Scientist: The target is a DUF2442 domain-containing protein from Nitrospira, possibly just one domain of it, and the binder is a nanobody.
Target sequence: MVTNEPRISTIEVSDETITAQLTDGRKISVPLVWSWRLTNATPEQRKNFQIIGNGHGVHWPDVDEDISAIGMLEGLPARPVKHPV
Starting nanobody: QVQLVESGGGLVQVGGSLRLSCVVSGSIFSRAIVGWYRQAPGKRREMVADITSDGYTEYAGSVKGRFTISRDNAKKTSYLQMNNVKPEDTGVYYCRLLFFTAYWGQGTQVTVSS

Backbone model:
């Protein structure tokens, strides 16, 4: 039985982070720069969101951005810094 | 790299049925939210249906009871069964895969004729 997938109850976008409050009490923050659409959005656009998929994700209609709860937890790594080997 | 390929679009008569498929390359399929969106000429792209990794579904009110979204994680494929189609269902249908952010297919045309 797969039962405890993360569910977002609310979200906040600051100048540095995207922070989700989960229904199980956890709080997850990821860097704002992971979403170029939210990085370039106004504060008003960042506040205009809708919880989707029964908490599995969030939609920002003004910037057409969607972010999933599981994606916040598992993450996309920051782009690797390329070093000469 | 994640790639999404839609198929199954075409011409369908009012009241008819059509089944769309979206095949996804990439290991994240089974954990992602999969969706179907559509865009009619002169209108914004709109959500049609979403299905979560644990099988929760949502539908736009205009298609509820007529369309069914499903997924087959073993085949990395999502289906949209379109029944009792109406002229307003005409548009380009896009598969969407949401993991951290969204990945989109190229779209498949559905045209409902009388």
């Amino acid at each position: 039985m797969v039962t405890n997938e993360p569910r977002i109850s609310t979200i906040e976008v600051s100048d540095e982070t995207i922070t989700a409050q989960l229904t199980d009490g956890r709080k997850i923050s990821v860097p704002l720069v992971w979403s170029w659409r939210l990085t370039n959005a106004t504060p008003e656009q960042r506040k205009n969101f809708q919880i989707i998929g029964n908490g599995h994700g969030v939609h920002w209609p003004d910037v057409d951005e969607d972010i999933s709860a599981i994606g916040m937890l598992e993450g996309l790594p920051a782009r690797p810094v390329k070093h000469p080997v | 790299q994640v790639q999404l390929v839609e198929s199954g679009g075409g011409l369908v008569q009012v009241g008819g049925s059509l089944r769309l498929s979206c095949v996804v390359s990439g290991s994240i399929f089974s954990r992602a939210i999969v969706g179907w969106y559509r865009q009619a000429p002169g209108k914004r792209r709109e959500m049609v249906a979403d299905i979560t990794s644990d099988g929760y579904t949502e539908y736009a009110g205009s298609v509820k009871g007529r369309f069914t979204i499903s997924r087959d994680n073993a085949k990395k494929t999502s289906y949209l069964q379109m029944n009792n189609v109406k002229p307003e269902d005409t548009g380009v249908y896009y598969c969407r895969l949401l993991f951290f952010t969204a990945y989109w297919g190229q779209g498949t045309q559905v045209t409902v004729s009388s």
What does the site look like?

Colleague: It combines strands, helices and loops. Numbering sequentially along each chain, the target offers strand residues I52, H56 and D64 to S68, helical residues W34 and I70 to E74, and loop residues such as E5 and G53. All structures and outcomes here come from a prediction model, so real binding may differ.

Scientist: What happens with F100Y, in the nanobody's CDR3?

Colleague: It is predicted to weaken binding. The original phenylalanine nestles against target V30, W34, I67, G71, M72 and L76, and its backbone hydrogen-bonds to that of S68. The mutant has no reliable placement on the target. Tyrosine's added hydroxyl may be a poor match for this largely nonpolar patch.

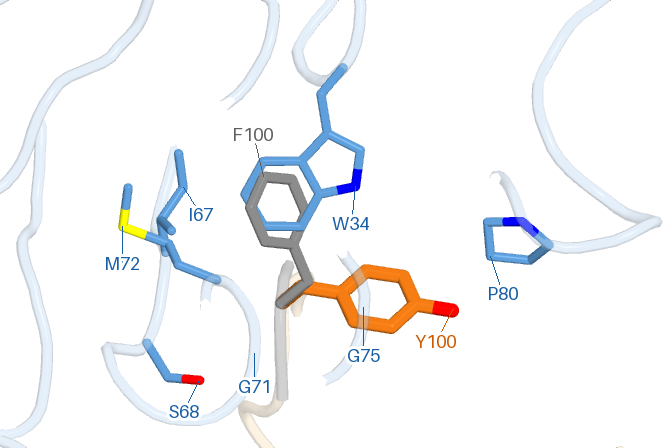
F100Y near target W34, I67, S68 and M72, with the old side chain gray, the new one orange and target residues blue. In every panel, a dashed line is a polar contact in that particular model; the text follows the consensus of the predictions, so the two can differ.

Scientist: And T101S, next door?

Colleague: Predicted binding is essentially unchanged. The threonine only brushes target E65, D66 and I67, and serine just grazes D66. The backbone hydrogen bond from binder F100 to target S68 also disappears, at no evident cost. The parent sequence keeps its threonine.

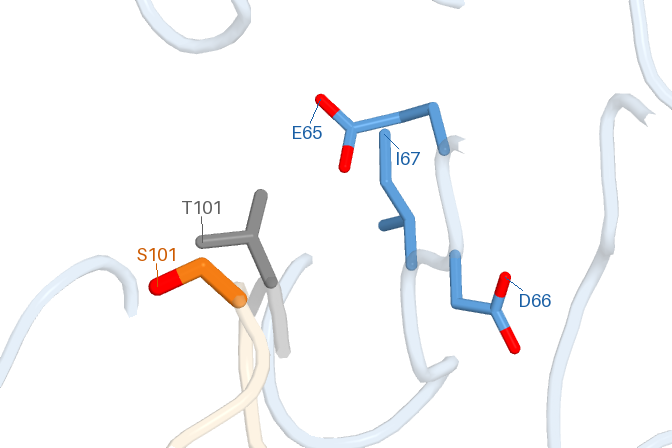
T101S beside target E65, D66 and I67.

Scientist: What about R96S, also in CDR3?

Colleague: The calculation strongly disfavors it. The arginine forms a salt bridge with target D66, which a short, neutral serine cannot reproduce, and the mutant has no dependable pose. Losing that bridge may contribute, though one substitution cannot separate charge from size or loop shape.

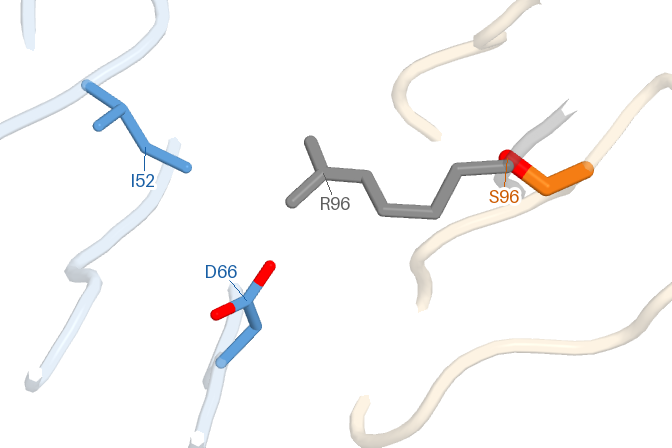
R96S with target I52 and D66.

Scientist: How does T52N fare in CDR2?

Colleague: It is predicted to weaken binding sharply. Binder T52 rests against target G53 and H56, whereas the model cannot settle on a complex with asparagine. Threonine's compact, branched shape and methyl group probably fit this spot better than a polar amide.

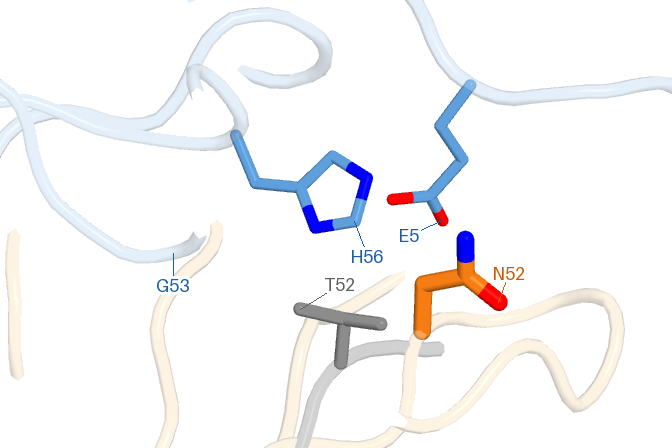
T52N among target E5, G53 and H56.

Scientist: Suppose two CDR3 substitutions come together, R96N/F100Y.

Colleague: That pair is disfavored by the calculation. Asparagine gives up the salt bridge to target D66, tyrosine brings a hydroxyl to the nonpolar patch around W34, and the docking is uncertain. F100Y is unfavorable by itself, so this says little about asparagine.

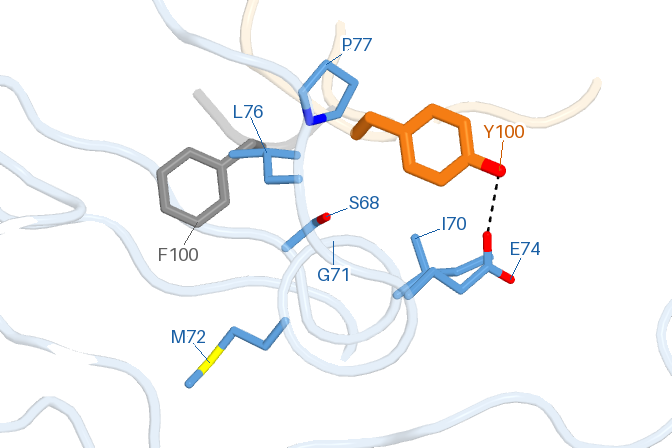
The F100Y substitution of this pair, near target S68, I70, M72 and L76.

Scientist: Over in CDR1, what does I33K do?

Colleague: Predicted binding weakens greatly. The isoleucine leans on target H56, and no trustworthy arrangement emerges with lysine. A likely explanation is that lysine replaces a small hydrophobic contact with a flexible, charged chain that is costly to shield from water.

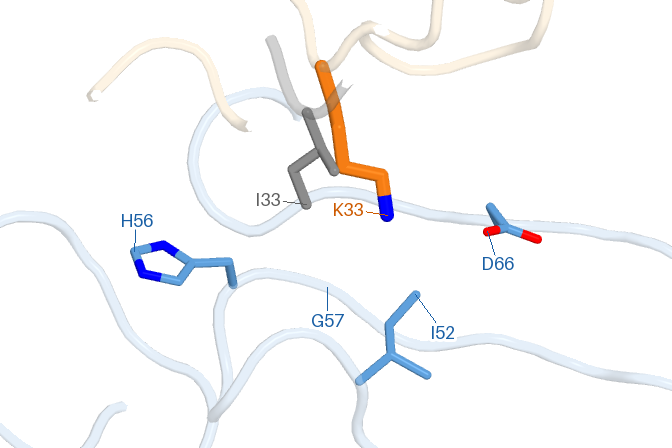
I33K with target I52, H56 and D66.

Scientist: And reversing a charge in CDR2, with D54R?

Colleague: This mutant is heavily disfavored by the calculation. The aspartate lies close to the like-charged target E5, but it also makes a salt bridge with R7 and a hydrogen bond to H56. Arginine leaves the pose unresolved. It might complement E5, yet it would face another positive charge in R7 and needs much more room.

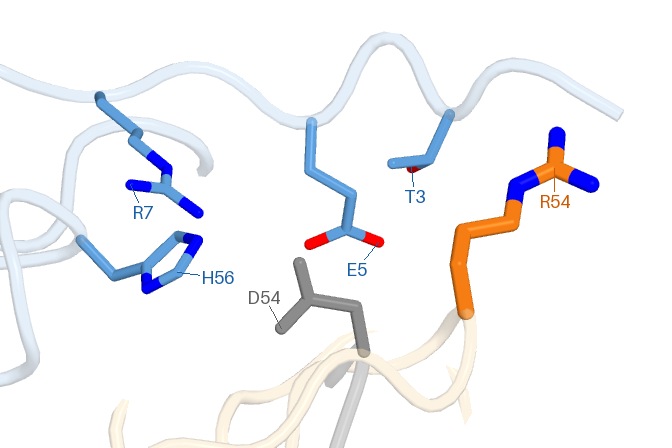
D54R near target T3, E5, R7 and H56.

Scientist: What comes of E58Q/L98Y, spanning CDR2 and CDR3?

Colleague: Together they are predicted to weaken binding. In the parent sequence, E58 hydrogen-bonds to the backbone of target G53, and L98 lies along the strand at D66, I67 and S68. The mutant cannot be positioned with confidence. Tyrosine may crowd that strand, or glutamine may accept the hydrogen bond less well; the pair does not tell us which.

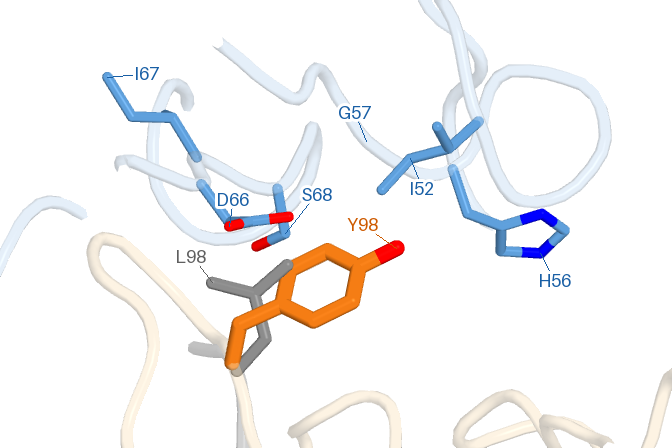
The L98Y substitution beside target H56, D66, I67 and S68.

Scientist: How about R31Y/F100W, in CDR1 and CDR3?

Colleague: The calculation disfavors it by a wide margin. Binder R31 touches target I70 and forms a salt bridge with E74, which tyrosine cannot make. Tryptophan is still aromatic but may be too large for the phenylalanine's place by target W34. No convincing complex results, and either substitution could be responsible.

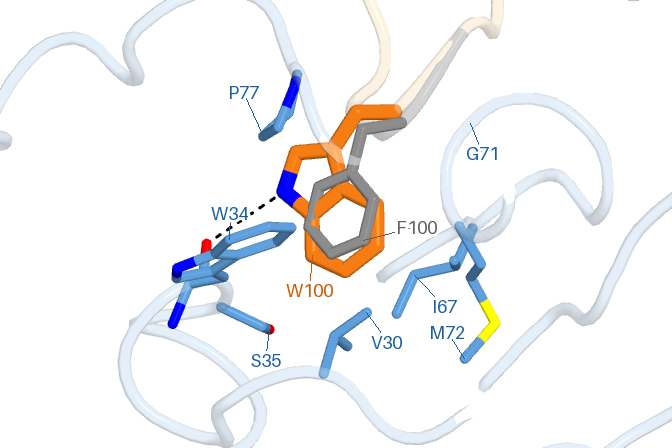
The F100W substitution among target V30, W34, I67 and M72.

Scientist: And D54S/F100T, with two small polar side chains?

Colleague: Binding is predicted to weaken a great deal, and the binding mode is unclear. Serine drops the charge that pairs with target R7, while threonine can cover little of the nonpolar surface that the phenylalanine ring occupies. Both losses are plausible causes, but their shares are unknown.

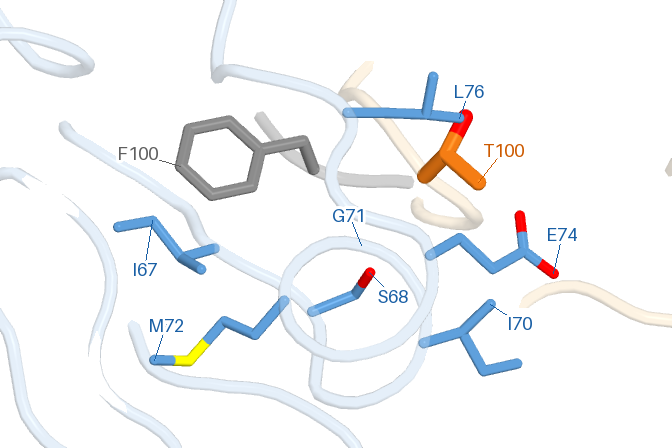
The F100T substitution near target I67, I70, M72 and L76.

Scientist: What is the result for D50M, in CDR2?

Colleague: It is predicted to strengthen binding. The aspartate has no consistent partner on the target, whereas methionine reaches target I52. Replacing an unpaired charge with a flexible, nonpolar side chain probably suits that hydrophobic neighbor. The D50M mutant becomes the parent sequence.

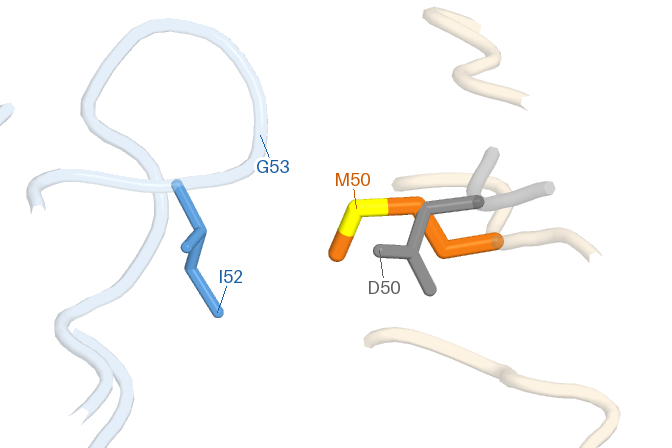
D50M beside target I52 and G53.

Scientist: On that background, what does S53H do in CDR2?

Colleague: The calculation disfavors it. Serine hydrogen-bonds to target E5; histidine keeps such a bond and also presses against E5 and I70. The contacts do not explain the decline, and they show that touching more of the target need not help. Serine stays.

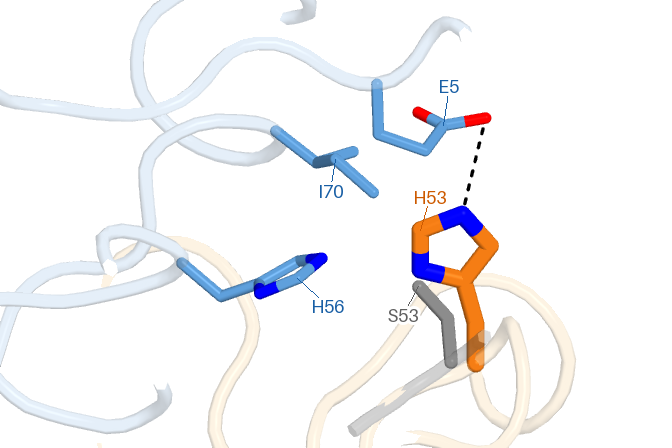
S53H with target E5, H56 and I70.

Scientist: What about F100Y with M50 in place?

Colleague: Again it is predicted to weaken binding. Phenylalanine contacts target V30, W34, I67, G71, M72 and L76, while tyrosine retains only G71. That supports the inference that the hydroxyl keeps the ring from settling into the hydrophobic patch.

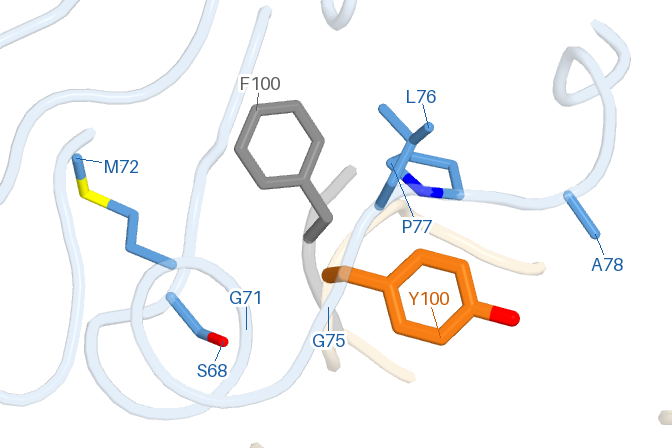
F100Y on the D50M background, near target G71, M72, L76 and P77.

Scientist: How does I33W/F99Y turn out, in CDR1 and CDR3?

Colleague: It is strongly disfavored by the calculation. In the parent sequence, I33 meets target H56, while F99 lies against I70, G71 and E74 and hydrogen-bonds through its backbone to S68. The mutant lacks a credible pose. Tryptophan could be too bulky beside H56, but the tyrosine's effect cannot be separated out.

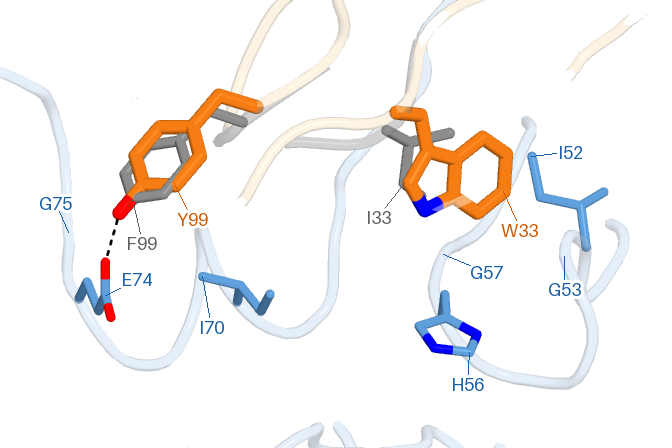
I33W/F99Y with target I52, H56, I70 and E74.

Scientist: And R96D/F99W, both in CDR3?

Colleague: This pair is predicted to strengthen binding greatly, and it joins D50M in the parent sequence. Tryptophan preserves the backbone-to-backbone bond with target S68 and the contacts with I70, G71 and E74. Aspartate, surprisingly, trades the salt bridge with target D66 for a nearby like charge.

The nanobody also shifts. Its I33 gains target S68, and its framework residue Y37 now touches and hydrogen-bonds to target H59. Meanwhile, binder R31, M50 and T52 lose their contacts with target I70, I52 and G53, respectively. The larger ring and the new pose may outweigh the repulsion, but neither substitution can be credited alone. Evidently the salt bridge is dispensable in this setting, so the R96S result is no general demand for positive charge.

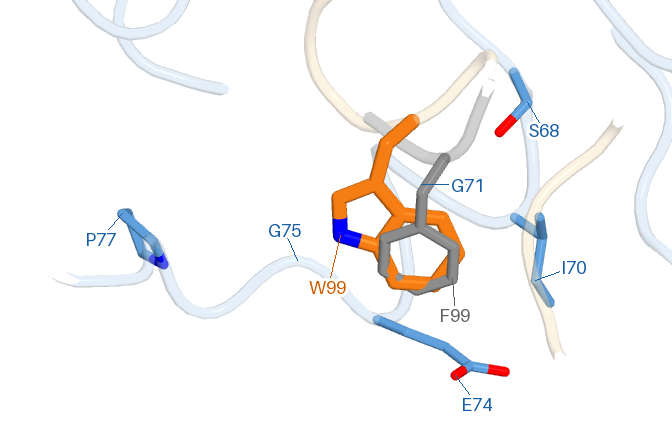
The F99W substitution near target S68, I70, G71 and E74.

Scientist: What does I33L/L98A do from there?

Colleague: It leaves predicted binding about the same. Leucine at 33 exchanges target H56 and S68 for I52. Alanine at 98 keeps the backbone hydrogen bond to target S68 and the contact with D66, and it touches I67 in place of S68.

Elsewhere, binder W99 gains a hydrogen bond to the backbone of target G75, F100 reaches L76, and Y56 moves from H56 to N54. Binder Y37 stops resting on target D66, and R45 loses its salt bridge with D64. Gains and losses appear to balance, and the parent sequence stands.

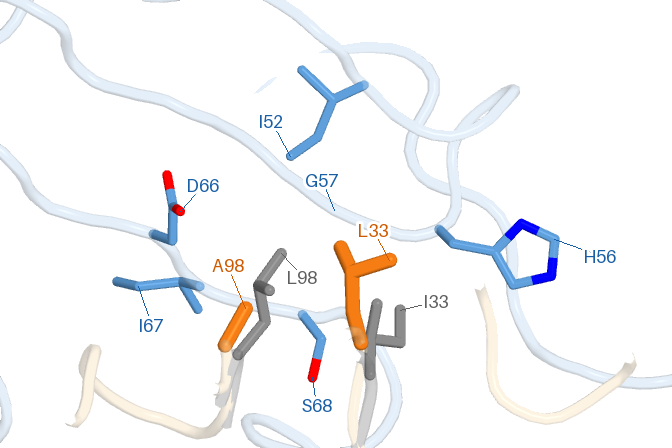
I33L/L98A with target I52, H56, D66, I67 and S68.

Scientist: Which design comes out best overall?

Colleague: The D50M/R96D/F99W mutant, which the calculation favors far above the start and places confidently on the target.
Final nanobody: QVQLVESGGGLVQVGGSLRLSCVVSGSIFSRAIVGWYRQAPGKRREMVAMITSDGYTEYAGSVKGRFTISRDNAKKTSYLQMNNVKPEDTGVYYCDLLWFTAYWGQGTQVTVSS

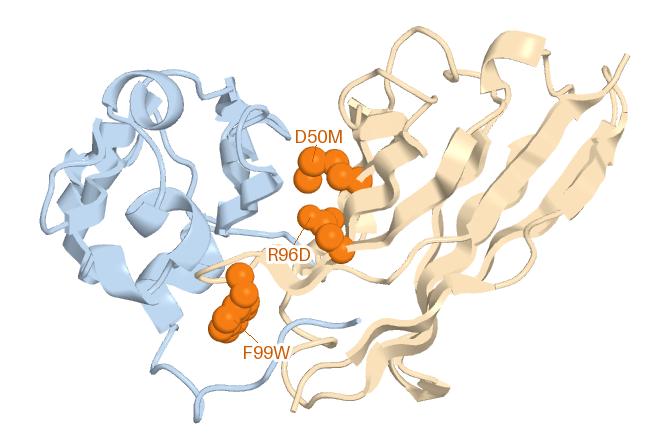
The final complex, with the target pale blue, the binder pale orange and side chains that differ from the start as orange spheres.

Scientist: So what does this target want from a binder?

Colleague: The predictions favor a CDR3 that hydrogen-bonds through its backbone to target D66 and S68 and presents aromatic rings beside them. In the final design, binder W99 covers target I70, G71 and E74, while F100 meets W34, G75 and P77. They also favor methionine over aspartate at binder position 50, near target I52 and G53, and modest side chains near target H56: isoleucine at 33, or leucine when paired with A98, and threonine at 52.

Polar partners complete the modelled interface. Binder R31, R44 and R45 pair with target E74, D62 and D64, Y37 hydrogen-bonds to H59 and D66, and S53 and D54 bond to E5 and T3. Aspartate at binder position 96 is supported only together with W99.

The calculation disfavors binder substitutions to tyrosine at 100, lysine at 33, asparagine at 52, histidine at 53, arginine at 54 and, in the starting design, serine at 96. Bulky rings at 33 or 98, and tryptophan or threonine at 100, also look risky, though that evidence comes only from paired substitutions.